User: The target is Thor profilin, from a Thorarchaeota archaeon: MSDPVMDAYTQAYNSSGNMVQAFGVISESGQVLWQSNNWDLTADASTLMSAVKSRASSVIQNQVKYSTMRSTPESLVARNVQGSGILILTKIDTTSDRWVVAWADAQAQPDGVYVDVDRAAKTLRGKI

The starting antibody Fv is: VH: EVTLKESGPALVKPTQTLTLTCTFSGFLLSTIREAIGWIRQPPGKALEWLANIDAADKKDYNPSLKNRLTISKDTSKNQVVLTMTNMDPVDTATYYCARIEPLAIGVWGQGTMVTVSS VL: DIQMTQSPSSLSASVGDRVTITCLASEDIEKLLAWYQQKPGKAPKLLIYAASYLESGVPSRFSGSGSGTDYTLTISSLQPEDFATYYCQQMQILPLTFGGGTKVEIK

The predicted pose of the binder on its target:
């Protein structure tokens, strides 16, 4: 399981010009299935999924508040207004309960980095 | 353009404390997300990681040297400082500061040679 | 701690030769492996990250491969400027650890 997810993380890191700096896979039940070694999602996974399901106007991760810029039933993009970065969630497949969550540098373009993360997430279809 | 430069004494006597400073240009320490680390290399030998300090001020040390090392940031001077106590001739090495990126040590300083002898 | 065992410790080769350097990790590092080139008197220079991704500006004759515990760096056609010592390094867990190095000498 870890090899395909590690490949997806590395792809997003590379295609974003190193703006995507952390990556994980969580289930809709709040279980962390994989996380990059620089990011602990265990305390936040349930809160992240609740924010996506409720289309919340903000979400907290590692005690940092991110204001939602865009949400759909299958994605969420949020930015910390003090420059702590961009939080991205995207569903891997419409029939799956698994989501990619990523963190990107504050200087990234949110729409561009969302595309990088979403493309990486789609490479996981049928592999996890 | 991002650069890192090490400064400190070229010669240290045994038992003294070494203080090394890493000065950054092309970015501000107060805004960086990456960790800053120190790596050393004895003449003709392999590289050895010493310590990291991350954006949240989390500090990590090589366990083999933990009681001798202290790493800190001085954001007003845009510097990271490493101290190493009780220096010994085996600690003679080139000392590098570096930016520790998620997948590699991406940016290295030029290094500073520290000789420990009587 | 993860030990990195690099082989060979040195080699001599001719310009145009294919050179392969291996790196073994004492436990699974999940492709979190970097390769560096170091010339005498200089700082190490990043060549490859995540086992197989070429750093910007690095010539395409350099390539990396591997997974789990076994990794290789390949220079497909050795050039005079490739005379250097090469190091692998794992990014999986602290302490960060390096291989012992491979000195490449050109005949």
């Amino acid at each position: 399981m870890s090899d395909p997810v590690m490949d997806a993380y590395t792809q997003a890191y590379n295609s974003s010009g190193n703006m995507v700096q952390a990556f994980g896979v969580i289930s809709e039940s709040g279980q962390v299935l994989w996380q990059s070694n620089n990011w602990d999602l265990t305390a936040d996974a349930s809160t992240l999924m609740s924010a996506v399901k409720s289309r919340a106007s903000s979400v907290i991760q590692n005690q940092v508040k991110y204001s939602t810029m865009r949400s759909t039933p299958e994605s969420l993009v949020a930015r910390n207004v003090q420059g702590s970065g961009i939080l991205i969630l995207t569903k891997i497949d419409t029939t799956s309960d698994r989501w990619v969550v990523a963190w990107a540098d504050a200087q990234a373009q949110p729409d561009g980095v969302y595309v990088d993360v979403d493309r990486a997430a789609k490479t996981l279809r049928g592999k996890i | 353009e991002v650069t890192l430069k090490e400064s400190g004494p070229a010669l240290v006597k045994p038992t003294q404390t070494l203080t090394l400073t890493c000065t950054f240009s092309g970015f501000l320490l107060s805004t960086i997300r990456e960790a800053i680390g120190w790596i050393r290399q004895p003449p003709g030998k392999a590289l050895e990681w010493l310590a990291n300090i991350d954006a949240a001020d989390k500090k990590d040390y090589n366990p083999s040297l933990k009681n001798r090392l202290t790493i800190s940031k001085d954001t007003s001077k845009n510097q990271v400082v490493l101290t190493m106590t009780n220096m010994d001739p085996v600690d003679t090495a080139t000392y590098y500061c570096a930016r520790i990126e998620p997948l590699a040590i991406g940016v290295w300083g030029q290094g500073t040679m520290v000789t420990v002898s009587s | 701690d993860i030990q990195m065992t690099q082989s060979p410790s040195s080699l001599s080769a001719s310009v145009g030769d294919r050179v392969t350097i291996t790196c073994l990790a004492s436990e699974d590092i999940e492709k979190l492996l970097a390769w560096y080139q170091q010339k005498p008197g200089k700082a190490p220079k990043l060549l490859i990250y995540a086992a197989s991704y070429l750093e910007s500006g690095v010539p395409s004759r350099f390539s990396g491969s591997g997974s789990g515990t076994d990794y290789t760096l390949t220079i497909s056609s050795l050039q005079p400027e490739d005379f250097a010592t090469y190091y692998c390094q794992q990014m999986q867990i602290l302490p960060l650890t390096f291989g012992g190095g491979t000195k490449v000498e050109i005949k």

Where does it sit on the target?

Advisor: With each chain numbered sequentially, light-chain L32, A50, Y49 and Y53 lie along the target helix carrying M6, T10, Y13 and N14. Light-chain K31 forms a salt bridge with target D7, and light-chain M91 and Q92 make backbone hydrogen bonds to target N37. Heavy-chain P102 and L103 together cover target Y9, Y13 and Q21, while heavy-chain R33 and E34 reach target S84, W103 and Q21. These structures and all the binding effects are computed, not measured, however believable they seem.

User: With that as the reference, what does heavy-chain R33L with light-chain Y53N do?

Advisor: Predicted binding is much weaker. In the reference, the arginine rests against target S84 and W103, and the tyrosine against target T10 and N14. Shorter side chains may give up packing at both sites, but the mutant has no reliable placement to confirm this.

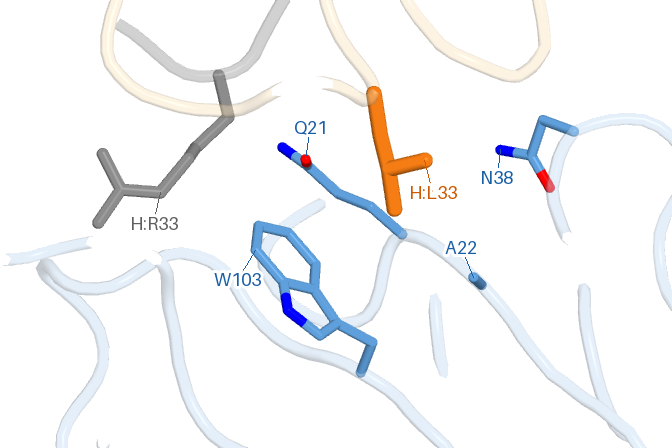
Heavy-chain R33L near target Q21, A22, N38 and W103, with the old side chain gray, the new one orange and the target's residues blue. Each close-up shows one of several predicted models, with close polar atoms joined by dashes; only those that persist from model to model count as bonds in the text.

User: What about heavy-chain P102W with light-chain K31N/Y49F/I93Y?

Advisor: This mutant ranks far lower, and its position is uncertain. Light-chain K31N removes the charge that pairs with target D7, and Y49F removes the hydroxyl that probably bonds to target N14. Tryptophan may also be too large for the proline's place against target Y13 and Q21.

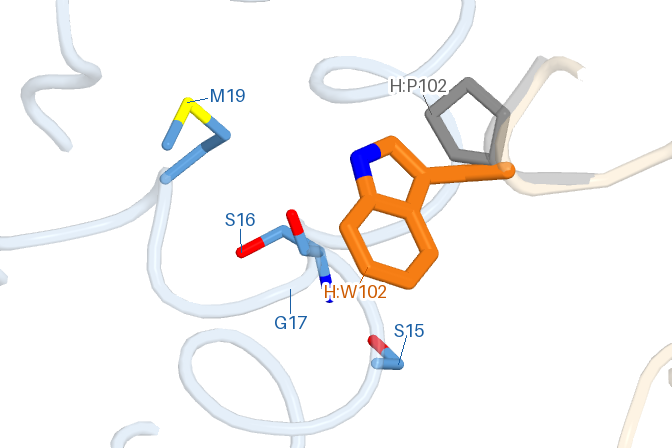
Heavy-chain P102W, with target S15, S16, G17 and M19.

User: And light-chain K31H/Q92S?

Advisor: It is a large predicted loss. Histidine is mostly neutral, so it is likely a poor substitute for lysine opposite target D7. Serine could in principle keep the backbone bond to target N37, but the modelled complex is too doubtful to tell.

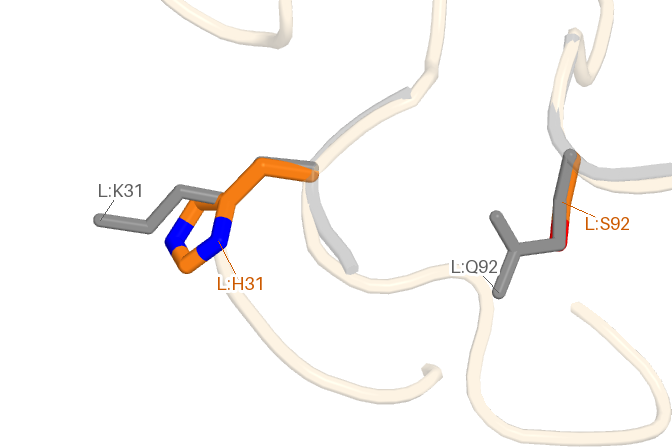
Light-chain K31H/Q92S, with no target residue close enough to draw.

User: How does light-chain E30V/Y53L fare?

Advisor: By the model, it is much less likely to bind. The glutamate only grazes target S2, M6 and W34, whereas the tyrosine lies against target T10 and N14. Losing that ring is a plausible cost, though the swaps are not separated and no dependable structure emerges.

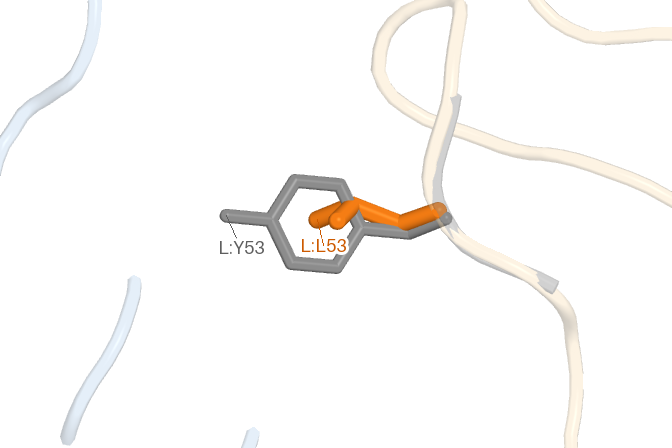
Light-chain Y53L, with no target residue in drawing range.

User: What happens with heavy-chain P102L and light-chain A50N/Q92N?

Advisor: Predicted binding is sharply reduced. The small alanine fits against target T10, where asparagine may crowd the helix, and replacing proline could loosen CDR-H3 beside target Y13 and Q21. Both ideas rest on the reference, since the mutant's contacts are unresolved.

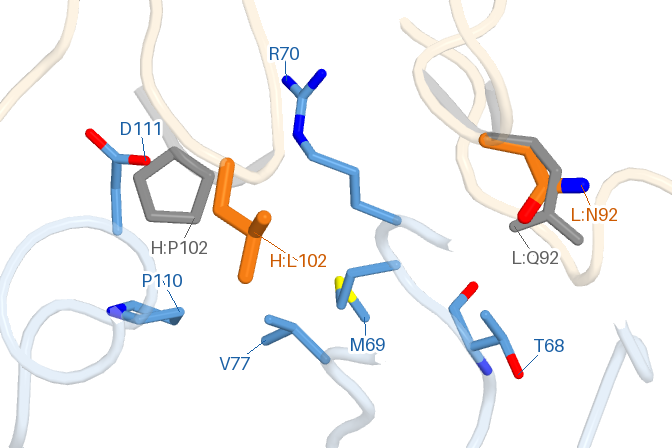
Heavy-chain P102L and light-chain Q92N, with target T68, M69, R70, V77, P110 and D111.

User: And heavy-chain R33E with light-chain Y53S?

Advisor: The pair ranks far lower, with no trustworthy docking. One swap reverses the charge beside target S84 and W103. The other strips away the ring covering target T10 and N14, a surface that serine is probably too small to span.

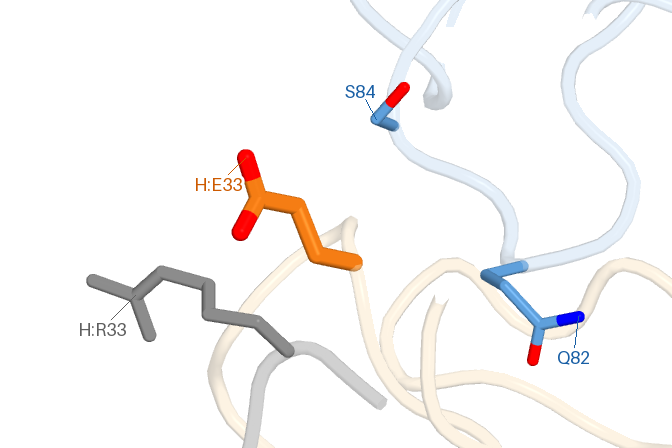
Heavy-chain R33E, with target Q82 and S84.

User: What of heavy-chain E101Y with light-chain E30M/K31H?

Advisor: Predicted binding is far weaker. Both glutamates make only glancing contact in the reference, so the clearest thing at stake is again the lysine's salt bridge to target D7. The new arrangement is uncertain, and the larger tyrosine near target Y13 could also contribute.

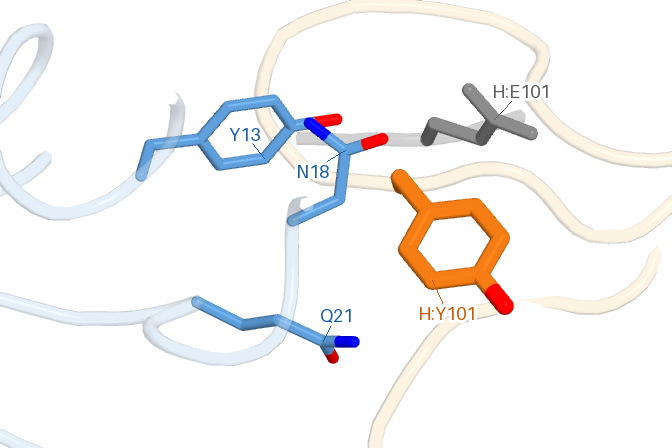
Heavy-chain E101Y, with target Y13, N18 and Q21.

User: How about heavy-chain P102Y with light-chain Y49M/Y53L/Q92G?

Advisor: The predicted loss is large, and the Fv finds no convincing position. Both light-chain tyrosines on the target helix are gone, along with their hydroxyls. Adding glycine and removing proline may also relax the loops that meet target N37 and Y13.

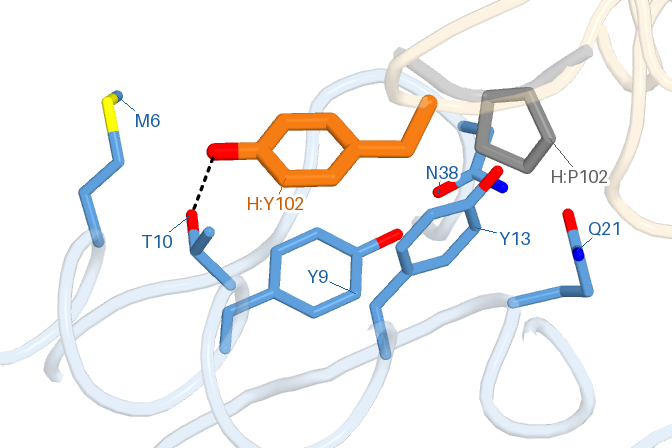
Heavy-chain P102Y, with target M6, Y9, T10, Y13, Q21 and N38.

User: What if heavy-chain P102Y comes with light-chain E30W instead?

Advisor: That also ranks far lower. The light-chain tyrosines remain, yet the model still cannot settle on a complex. This fits a need for compact proline against target Y13 and Q21, although a bulky tryptophan at the interface edge may carry its own cost.

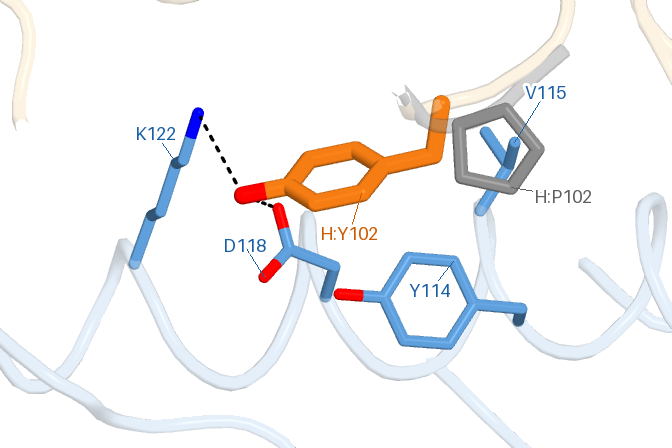
Heavy-chain P102Y, with target Y114, V115, D118 and K122.

User: And heavy-chain L103Y with light-chain L32F/Y53Q/M91S?

Advisor: Predicted binding is greatly reduced. In the reference, heavy-chain L103 nestles against target Y9 and Y13, and light-chain L32 against target M6. Aromatic replacements may overfill those spots while light-chain 53 loses its ring, but the new contacts cannot be read reliably.

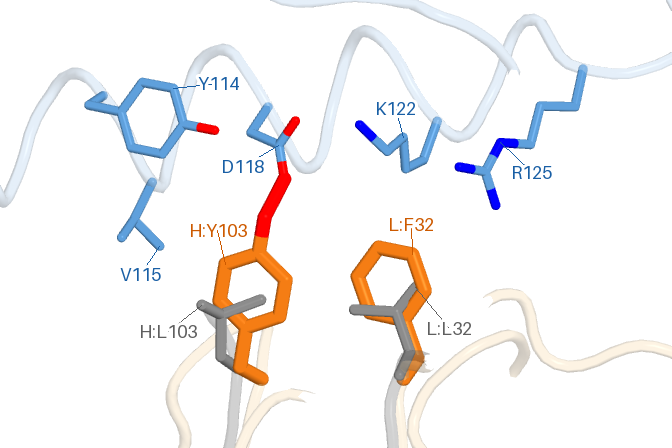
Heavy-chain L103Y and light-chain L32F, with target Y114, V115, D118, K122 and R125.

User: What does heavy-chain E34S/L103E with light-chain Q92T give?

Advisor: The model finds it much less likely to bind and leaves its placement in doubt. Glutamate puts a charge where leucine meets the rings of target Y9 and Y13. Burying an unpaired charge is usually costly, so that swap is the likeliest explanation, though it is not isolated.

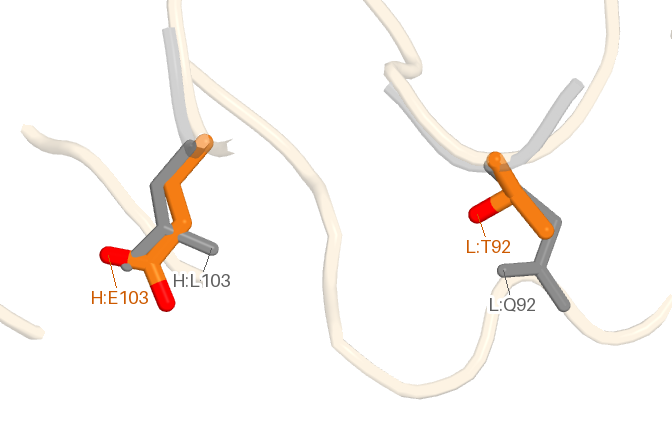
Heavy-chain L103E and light-chain Q92T, with no target residue near enough to show.

User: How does heavy-chain R33V/E34S with light-chain M91N compare?

Advisor: Predicted binding is about unchanged, so the reference stays. The Fv shifts, with valine against target Q21, A22, N38, W39 and W103, and serine keeping a hydrogen bond to target Q21. Heavy-chain G26 and T31 gain bonds to target Q107 and S84. However, heavy-chain P102 loses its packing, light-chain K31 its salt bridge, and light-chain 91 its bond to target N37. These changes may roughly cancel.

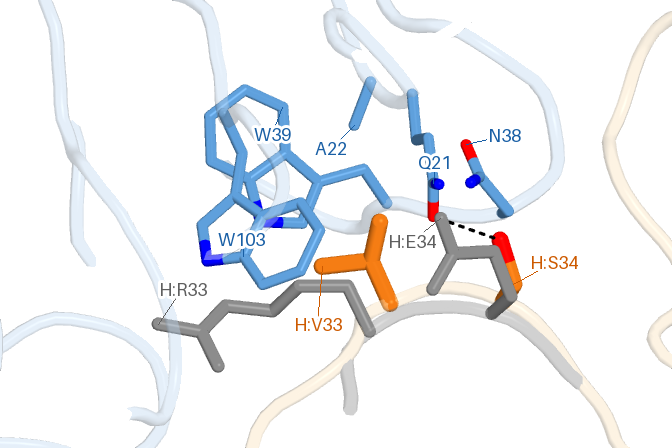
Heavy-chain R33V/E34S, with target Q21, A22, N38, W39 and W103.

User: And heavy-chain R33N with light-chain K31N/Q92Y/I93K?

Advisor: It ranks lower. In a shifted pose, heavy-chain N33 touches target Q21 and hydrogen-bonds to target N38. The light chain loses its salt bridge to target D7 and its backbone bonds to target N37, which the new heavy-chain contacts apparently do not repay.

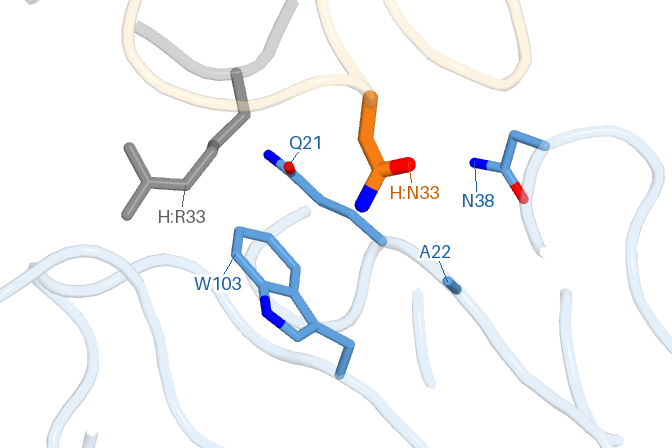
Heavy-chain R33N, with target Q21, A22, N38 and W103.

User: What about heavy-chain E34V with light-chain M91N?

Advisor: Predicted binding is much stronger, and this mutant becomes the reference. Valine gives up the glutamate's hydrogen bond to target Q21, while asparagine keeps the backbone bond to target N37. The gains appear nearby: heavy-chain T31 now leans on target W103, and heavy-chain R33 on target Q21 and A22. Removing the charge may let CDR-H1 settle closer, but neither swap is tested alone.

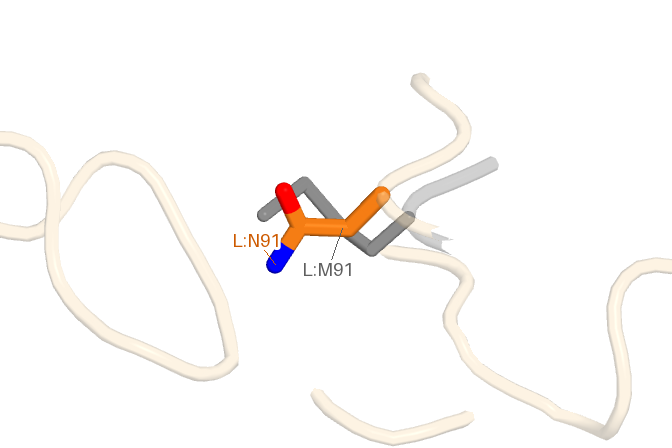
Light-chain M91N, with no target residue close enough to appear.

User: From there, what does heavy-chain S30T/R33F/A104K with light-chain E30S do?

Advisor: It brings a predicted gain, and all four swaps pass into the reference. Phenylalanine covers the patch that arginine has come to occupy, target Q21, A22, N38, W39 and W103, without the bond to the N38 backbone. A neutral ring may suit those tryptophans better. Lysine adds a hydrogen bond to target N18, where alanine makes no lasting contact. The other two swaps show little contact before or after, though the credit cannot be divided.

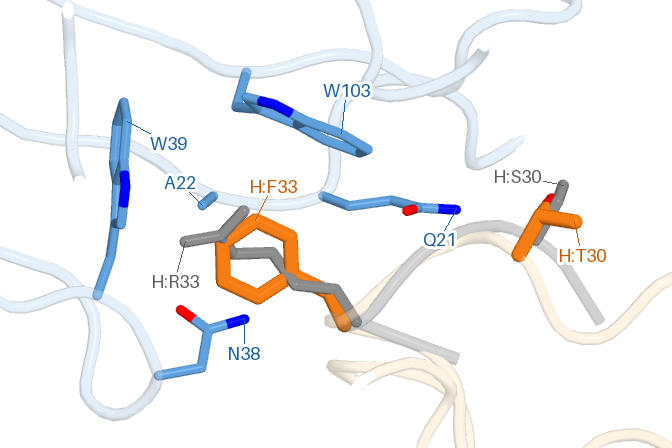
Heavy-chain S30T/R33F, with target Q21, A22, N38, W39 and W103.

User: And heavy-chain T31S with light-chain S30E/N91H?

Advisor: Predicted binding is improved, making this the reference. Heavy-chain 31 stays against target W103 but trades a hydrogen bond to target D105 for one to target Q21, and heavy-chain K104 gains packing against target Y13. The restored glutamate only brushes the target, and histidine keeps the backbone bond to target N37. A snugger heavy-chain fit may be responsible, but the contacts single out no swap.

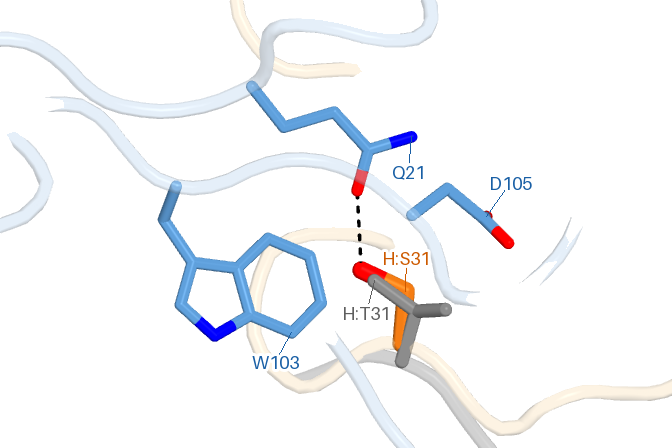
Heavy-chain T31S, with target Q21, W103 and D105.

User: What happens with heavy-chain S31T/F33R/K104A?

Advisor: Predicted binding is weaker, so the reference stands. Threonine keeps the bond to target Q21 but loses contact with target W103, and alanine reaches neither target Y13 nor N18. Arginine covers the same patch as phenylalanine and regains the bond to the target N38 backbone. That bond and some added light-chain packing seem insufficient to offset the losses.

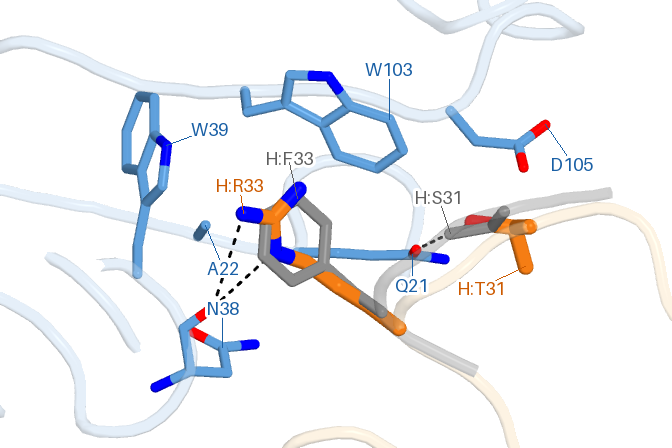
Heavy-chain S31T/F33R, with target Q21, A22, N38, W39, W103 and D105.

User: Which design ranks highest overall?

Advisor: The one carrying heavy-chain S30T/T31S/R33F/E34V/A104K and light-chain M91H. Its interface is modelled with confidence, and its predicted binding is far stronger than the start's.

Its sequence is: VH: EVTLKESGPALVKPTQTLTLTCTFSGFLLTSIFVAIGWIRQPPGKALEWLANIDAADKKDYNPSLKNRLTISKDTSKNQVVLTMTNMDPVDTATYYCARIEPLKIGVWGQGTMVTVSS VL: DIQMTQSPSSLSASVGDRVTITCLASEDIEKLLAWYQQKPGKAPKLLIYAASYLESGVPSRFSGSGSGTDYTLTISSLQPEDFATYYCQQHQILPLTFGGGTKVEIK

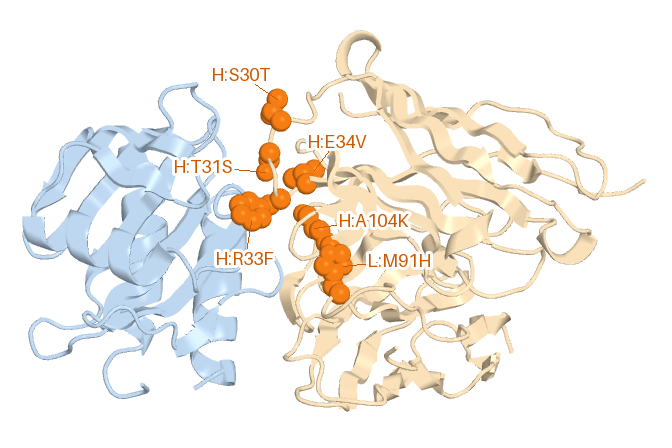
The whole final complex, with the target pale blue, the binder pale orange and side chains that differ from the start as orange spheres.

User: What does this target want from a binder?

Advisor: Along the target helix, the predictions favor light-chain K31 as a positive partner for target D7, light-chain L32 on target M6, a small light-chain A50, and light-chain tyrosines at 49 and 53 over target T10, Y13 and N14. Heavy-chain P102 and L103 supply compact nonpolar packing around target Y13, which also hydrogen-bonds to heavy-chain E101, while the long heavy-chain K104 reaches target N18.

Around target Q21, W39 and W103, they favor a small polar residue at heavy-chain 31, an aromatic ring at 33 and a small nonpolar residue at 34. Light-chain 91 and 92 hold target N37 through the backbone, so loop shape probably matters there, and 91 accepts several side chains.

They disfavor mutants that enlarge heavy-chain 102, put charge or bulk at heavy-chain 103, replace the lysine at light-chain 31 or remove the ring at light-chain 53. Because every mutant combines swaps, each of these preferences is an inference.